# Fitting a minibinder to a RelE/ParE family toxin

The binder covers a stretch of β-sheet, the loops beside it and a neighbouring pair of helices on its target, a type II toxin-antitoxin system RelE/ParE family toxin from Lachnospiraceae.

Target sequence: MNYKIVYSPVAVADMGQAWDEIYEASVDFDIADNYIADLRAKLKTVSKCPKTGERLYYEGIFTGIYYVSHKKYSAFYRIRDGRIEVGRVLYNRSEHISIVIKSMDEE

Starting binder, 85 residues: MDEELEEALKLANNNDEEGFKKVLKKMKKKGNSKKQKKKALLLQIMYAMITMLKNAVDEEEVNKKLKRIFKRKKNGDDDDDDDDQ

Here is the predicted structure of the unmutated complex.
């Protein structure tokens, strides 16, 4: 079964910002373009079996949020109504996302 | 799980945007410990998911939006810019 992928407007803006950050580091349009394409390809792969994505936990409890990661960025989604609904695309090493990912390893 | 997070999860599951905003407002008033910053980030991710129901962007529309964004960033003033039409 292939789930439909939809994005929040914020997630689209997040991808644009990720592209900027990747271009600034690489100074290469093709690297930035391919990086975003590869992240979206991982979303397409997981849309075939959405529950195989990584699960986001808070203090040991599953939040109902899944994610996929490509290199330094993660795309966060939920599964509803035959869709994967991508809410945000965030940098793994940001103060915000590294805090969330670190807490997933707790008991 | 604290009571505010449990309420927020129920509201997100029911797509109750107005109720979710109230929880976010209450959390801003409680200060910014490391634990509350982690919880706030999680709630921001949930909020983005709730708000997409009004303006969800499918893959074809994402392609168009990203093309326009990337074109502007690469060139700034591009002869092929779709916005000129």
């Amino acid at each position: 079964m292939n789930y439909k992928i939809v994005y929040s407007p914020v997630a689209v803006a997040d991808m644009g910002q990720a592209w900027d950050e990747i271009y600034e580091a690489s100074v290469d349009f093709d690297i930035a373009d391919n990086y975003i394409a590869d992240l979206r390809a991982k979303l397409k792969t997981v849309s075939k079996c959405p529950k195989t994505g990584e699960r986001l936990y808070y203090e040991g409890i599953f939040t109902g949020i899944y994610y996929v990661s490509h290199k330094k960025y993660s795309a966060f989604y939920r599964i509803r109504d035959g869709r994967i609904e991508v809410g945000r695309v965030l940098y793994n090493r940001s103060e915000h996302i590294s805090i969330v990912i670190k807490s997933m390893d707790e008991e | 799980m604290d009571e505010e997070l449990e309420e927020a999860l129920k509201l997100a599951n029911n797509n109750d945007e107005e109720g979710f905003k109230k929880v976010l407002k209450k959390m801003k008033k409680k200060g910014n410990s490391k634990k509350q910053k982690k919880k706030a980030l999680l709630l921001q991710i949930m909020y983005a998911m709730i708000t997409m129901l009004k303006n969800a962007v499918d893959e074809e529309e994402v392609n168009k939006k990203l093309k326009r964004i990337f074109k502007r960033k690469k060139n700034g003033d591009d002869d092929d810019d779709d916005d000129d039409q």

All structures and binding effects here are computed, and only experiments could confirm them. Binder helix 3 lies across the sheet, helix 4 runs along the target's helices, and helix 1 sits by the loops. Each step makes replacements in the best design so far and is compared with it.

## Helix 4 and the central sheet

Is the K74R/D84L variant predicted to bind worse? No, about equally, and the starting design stays. At the end of helix 4, R74 keeps lysine's packing on target F29 and its salt bridge to D33, and adds another to D30. That exposed charge pair brings no evident benefit. Loop position 84 has no steady contact either way.

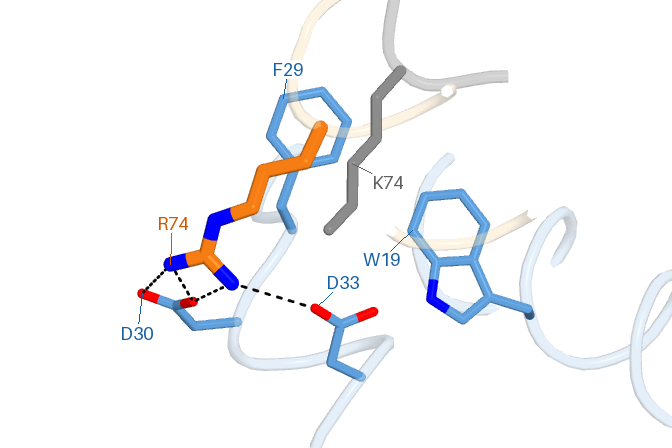
K74R near target F29, D30 and D33, with the old side chain gray, the new one orange and target residues blue. Here and below, any dashes link polar atoms that lie close in one sampled model; the discussion ignores those that don't recur across predictions.

Does K39F/M46L/E59Y improve predicted binding? No, it is neither better nor worse, and is set aside. In helix 3, F39 and L46 keep their predecessors' target partners, Y58 and I65. In helix 4, Y59 merely packs on target R40, giving up a salt bridge to it and contacts with I5 and Y7. New contacts elsewhere may compensate.

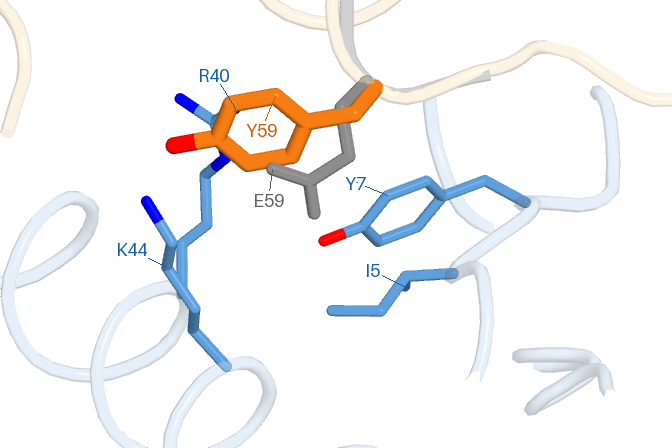
E59Y with target I5, Y7, R40 and K44.

Gain, loss or no change from M49L? No predicted change, so methionine stays for now. This helix 3 residue lies on the sheet. Leucine keeps the backbone hydrogen bond to target R78 and the packing on R78 and G87, while trading I65, F76 and Y77 for E85. Either nonpolar side chain seems to serve.

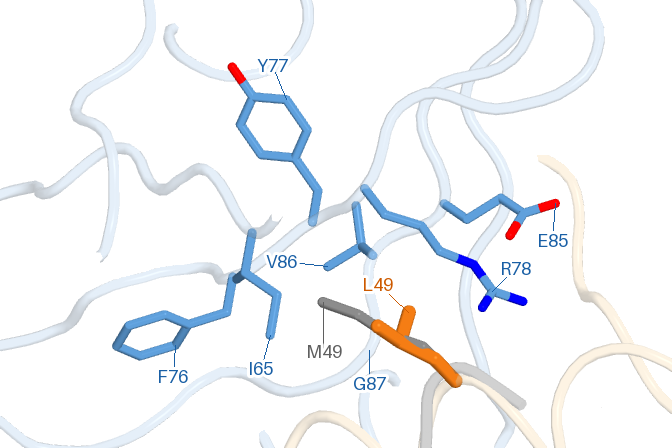
M49L with target I65, F76, R78, E85 and G87.

Is V57L/E61Q/D84L a favourable change? Yes, predicted binding improves, and all three carry forward. In the loop after helix 3, L57 keeps the backbone hydrogen bond to target Y7 and the packing on V12, but no longer packs on Y7. Positions 61 and 84 have no steady contacts. Binder L9 gains target T63, but does so in the first two steps too, leaving the gain unexplained.

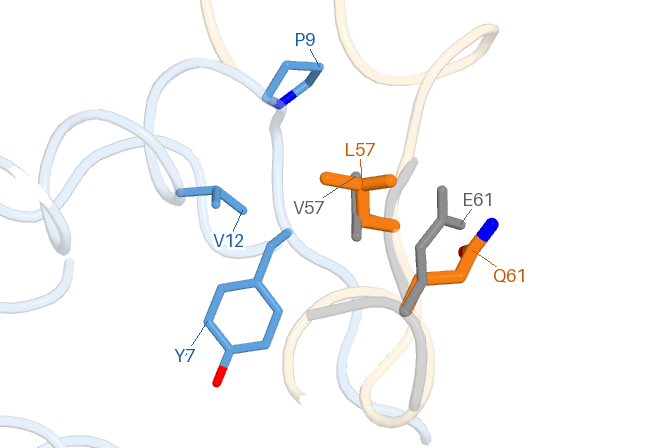
V57L/E61Q with target Y7, P9 and V12.

Is E6L/L42I/M49L expected to bind worse? No, better, and all three are kept. In helix 1, L6 packs on target I61, where glutamate had no steady partner. In helix 3, I42 adds target L56 to Y58 and T63, while L49 makes the same trade as before. Since M49L alone was neutral, the added nonpolar packing at 6 and 42 is a plausible cause.

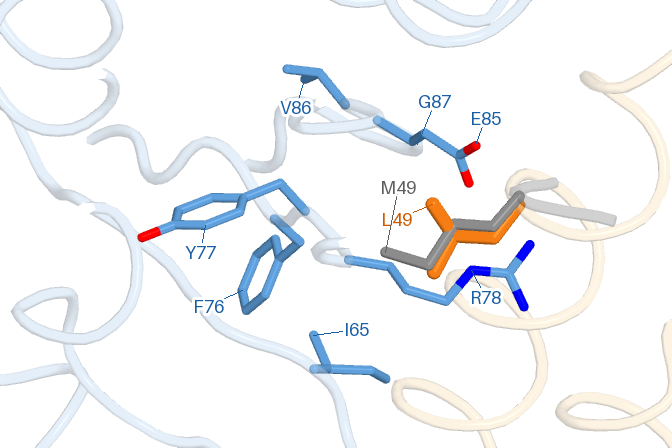
M49L with target Y77, R78, E85 and G87.

Does K34E/L49R represent an improvement? No, a large predicted regression, and it is dropped. R49 loses the backbone hydrogen bond to target R78 and brings a positive charge close to that arginine, so repulsion is a likely culprit. The helix 3 replacement K34E removes only a glancing contact with target M104, though its share is not isolated.

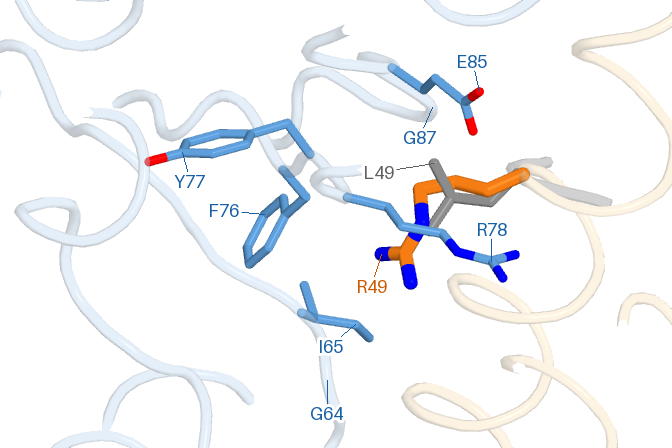
L49R with target I65 and R78.

Gain, loss or no change from I45Y/D58V/V62I? A large predicted loss, and the variant is discarded. The model cannot place it reliably, so its contacts are unknown. In helix 3, I45 had nestled against target I65, F76, R88 and L90, where tyrosine may be too bulky. However, loop residue D58 had grazed the target's first strand and helix 4's V62 had packed on Y7 and V12, so those replacements could also matter.

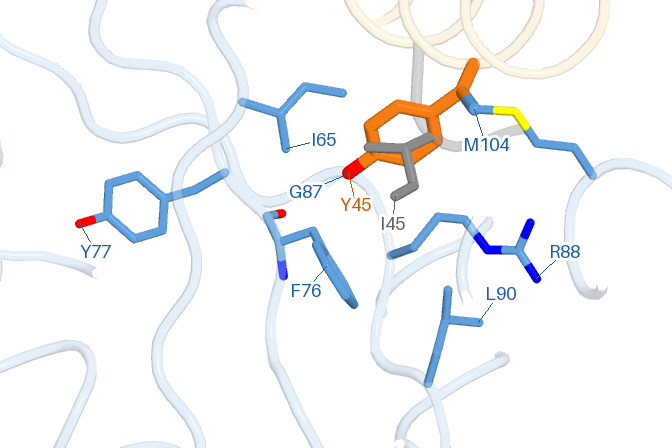
I45Y with target I65, F76, R88 and L90.

## The target's loops and the start of helix 3

Would K37P be favourable for binding? It is predicted to be neutral and is not kept. Neither residue has a steady target contact. Proline can strain a helix, and nearby K35 loses its salt bridge to target E59, but the design seems to tolerate this.

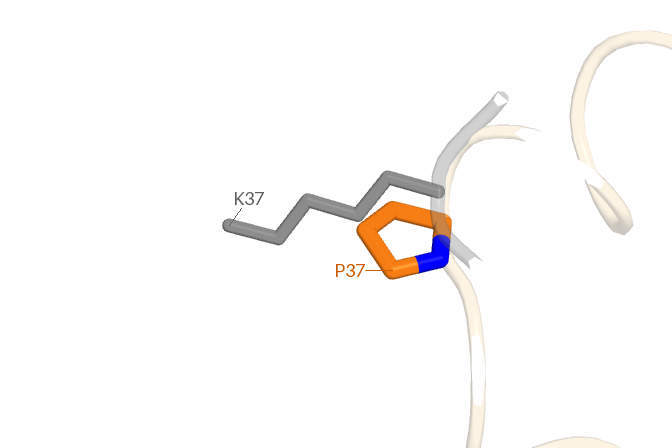
K37P, with no target residue close enough to be drawn.

Is K38F/I50V predicted to bind worse? No, better, and both helix 3 replacements carry forward. K38 had hydrogen-bonded to the backbone of target Y57 and packed on Y58 and M104. F38 instead rests against L56, Y58 and I101, a hydrophobic patch that should suit an aromatic ring. Position 50 only grazes target R78 either way, making F38 the likelier contributor.

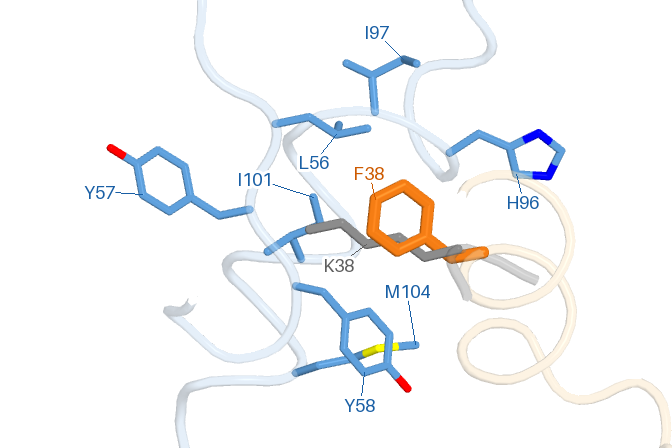
K38F with target L56, Y57, Y58, I101 and M104.

Does K34A/F38Y/L49K improve on that? No, the prediction is a large regression, and it is rejected. Like arginine, K49 puts positive charge beside target R78 and loses the backbone hydrogen bond, which strengthens the case for repulsion. Y38 hydrogen-bonds to target Y57's backbone but leaves L56, and may share the blame. Position 34 has no steady contact before or after.

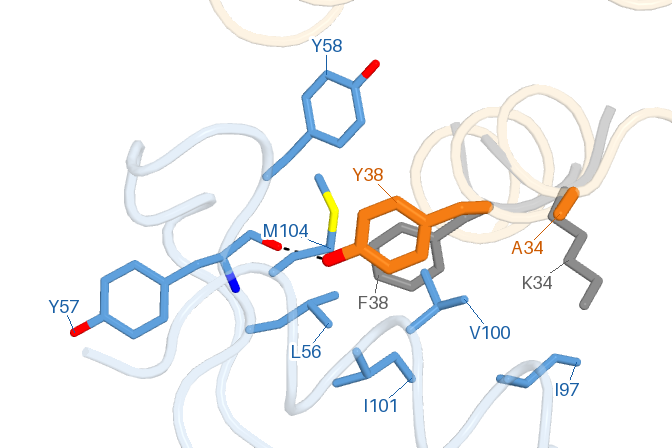
F38Y/K34A with target L56, Y57, Y58 and I101.

Gain, loss or no change from L6Y? No change in predicted binding, so leucine stays. Tyrosine still packs on target I61 and adds a hydrogen bond to the backbone of Y58. That bond may do little more than replace one with water.

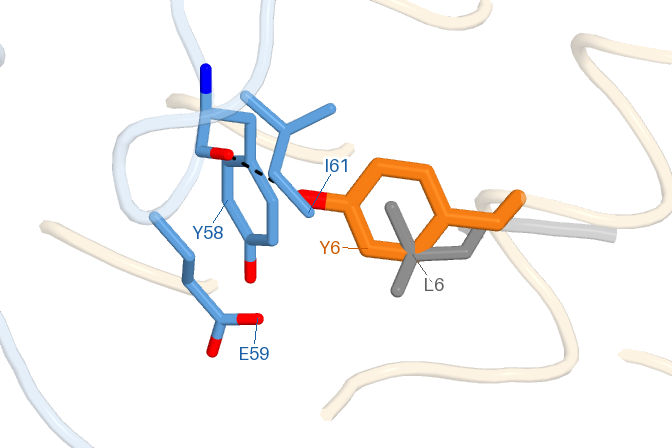
L6Y with target Y58 and I61.

## The end of helix 3 and the target's helices

Is V50Y/N55R/F70Y a favourable change? No, it is predicted to be strongly unfavourable and is dropped. Y50 now packs on target R78, while loop residue R55 only skims P9, where asparagine had packed. In helix 4, Y70 keeps target W19 but loses I36, perhaps because its hydroxyl suits that nonpolar spot poorly. Helix 1 also loses contacts, so no single cause stands out.

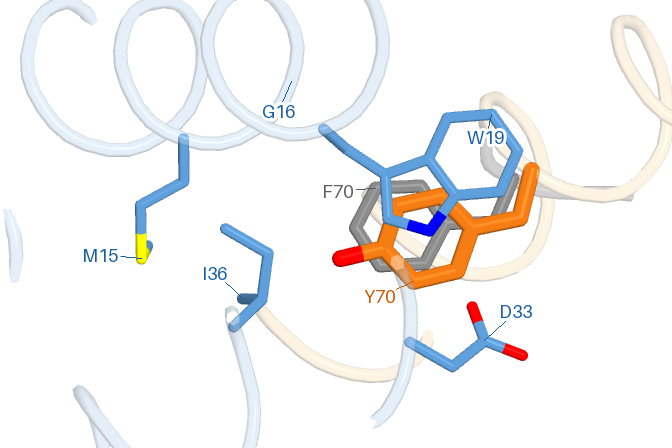
F70Y with target W19 and I36.

Is L57F/K65E/L66H expected to bind worse? Yes, worse, and it is not kept. F57 retains its backbone bond to target Y7 and packing on P9, and adds V12. E65 still touches target V12. H66, however, trades leucine's packing on target V12, M15 and R40 for a hydrogen bond to D33. Lost nonpolar contact along helix 4 is the likeliest explanation.

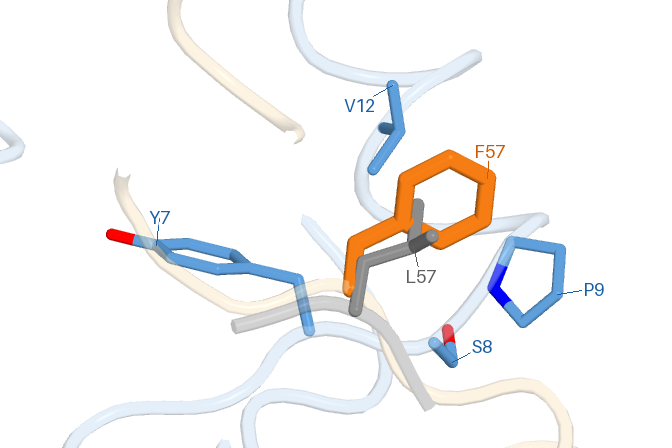
L57F with target Y7, P9 and V12.

Does L53E represent an improvement? Yes, a predicted improvement, and it carries forward. At the end of helix 3, leucine had only brushed target E85, whereas glutamate forms a salt bridge with target R80. As the sole replacement it earns the credit, probably by giving that arginine a complementary charge.

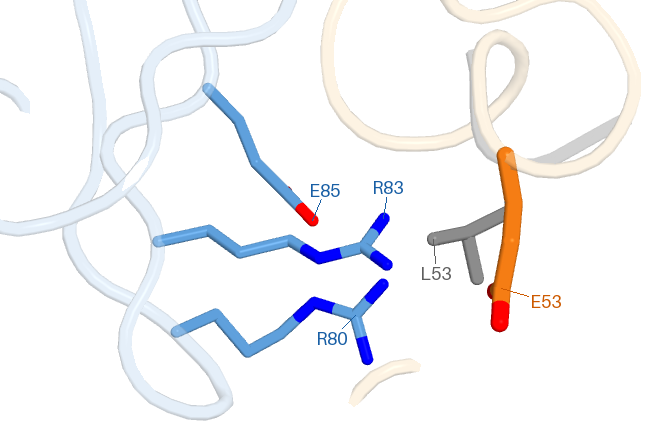
L53E with target R80, R83 and E85.

Gain, loss or no change from A12M/A56S/K74Y? A predicted loss, so the best design so far stands. M12 in helix 1 keeps the backbone bond to target R78, and loop residue S56 still packs on V6. Y74 retains target W19 and F29 but cannot form the salt bridge to D33. That may explain the loss, although several contacts elsewhere also disappear.

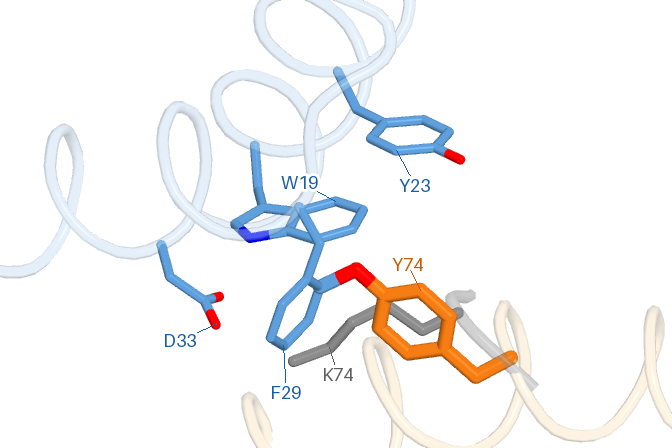
K74Y with target W19, F29 and D33.

Would M52F/E53V/K74M be favourable? No, it is computed to be much worse and is discarded. V53 gives up the salt bridge to target R80, and M74 loses both the bridge to D33 and packing on W19. In helix 3, F52 keeps target V6, S8 and E85 but loses Y7. The two missing charge pairs plausibly account for much of the drop.

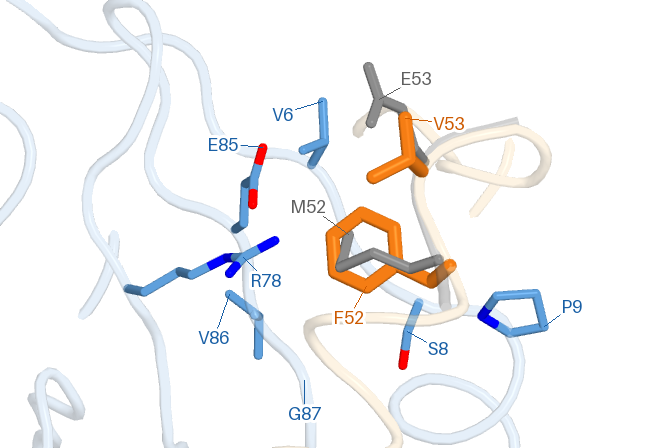
M52F/E53V with target V6, S8, R78 and E85.

Is K37P/I69R predicted to bind worse? Yes, worse, and it is dropped. P37 again has no steady contact. In helix 4, R69 gains a salt bridge to target D20 and a hydrogen bond to G16's backbone, where isoleucine had no steady partner. Yet binder K73 loses target G16, L66 loses R40, and K35 loses its bridge to E59. K37P was neutral in an earlier design, so R69 may be disturbing its neighbours.

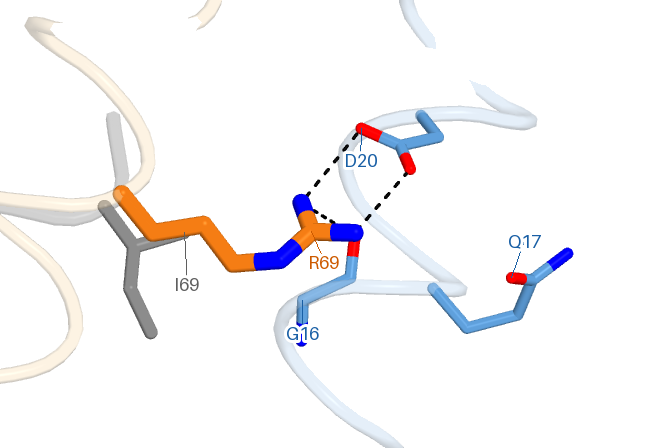
I69R with target G16, Q17 and D20.

## The whole interface

The best design overall carries E6L/K38F/L42I/M49L/I50V/L53E/V57L/E61Q/D84L. It is predicted to bind far better than the start, with a confidently modelled interface.

Final binder: MDEELLEALKLANNNDEEGFKKVLKKMKKKGNSKKQKFKALILQIMYALVTMEKNALDEEQVNKKLKRIFKRKKNGDDDDDDDLQ

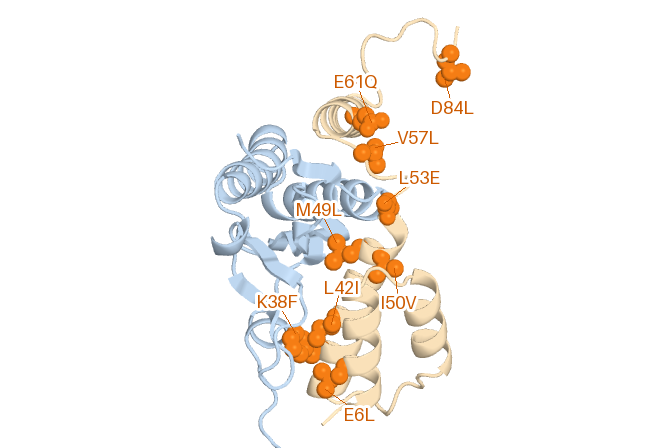
The final complex, with the target pale blue, the binder pale orange and side chains that differ from the start as orange spheres.

The predictions favour a nonpolar helix 3 face on the sheet: isoleucine at binder position 45, leucine or methionine at 49, and methionine at 52. By the target's loops, they favour F38 and I42 against target L56, Y58 and T63, with leucine or tyrosine at 6 on target I61. Binder residue 57 holds target Y7 through its backbone, while L66 and F70 cover target M15, W19 and I36.

Charge is favoured at the edges, with glutamate at 53 for target R80 and lysine or arginine at 74 for target D33. The predictions argue against a positive residue at 49 and, more tentatively, against tyrosine at 45 or 70, histidine at 66 and arginine at 69. Apart from L53E, these preferences are largely inferred from grouped replacements. An extra hydrogen bond or salt bridge does not by itself guarantee better predicted binding.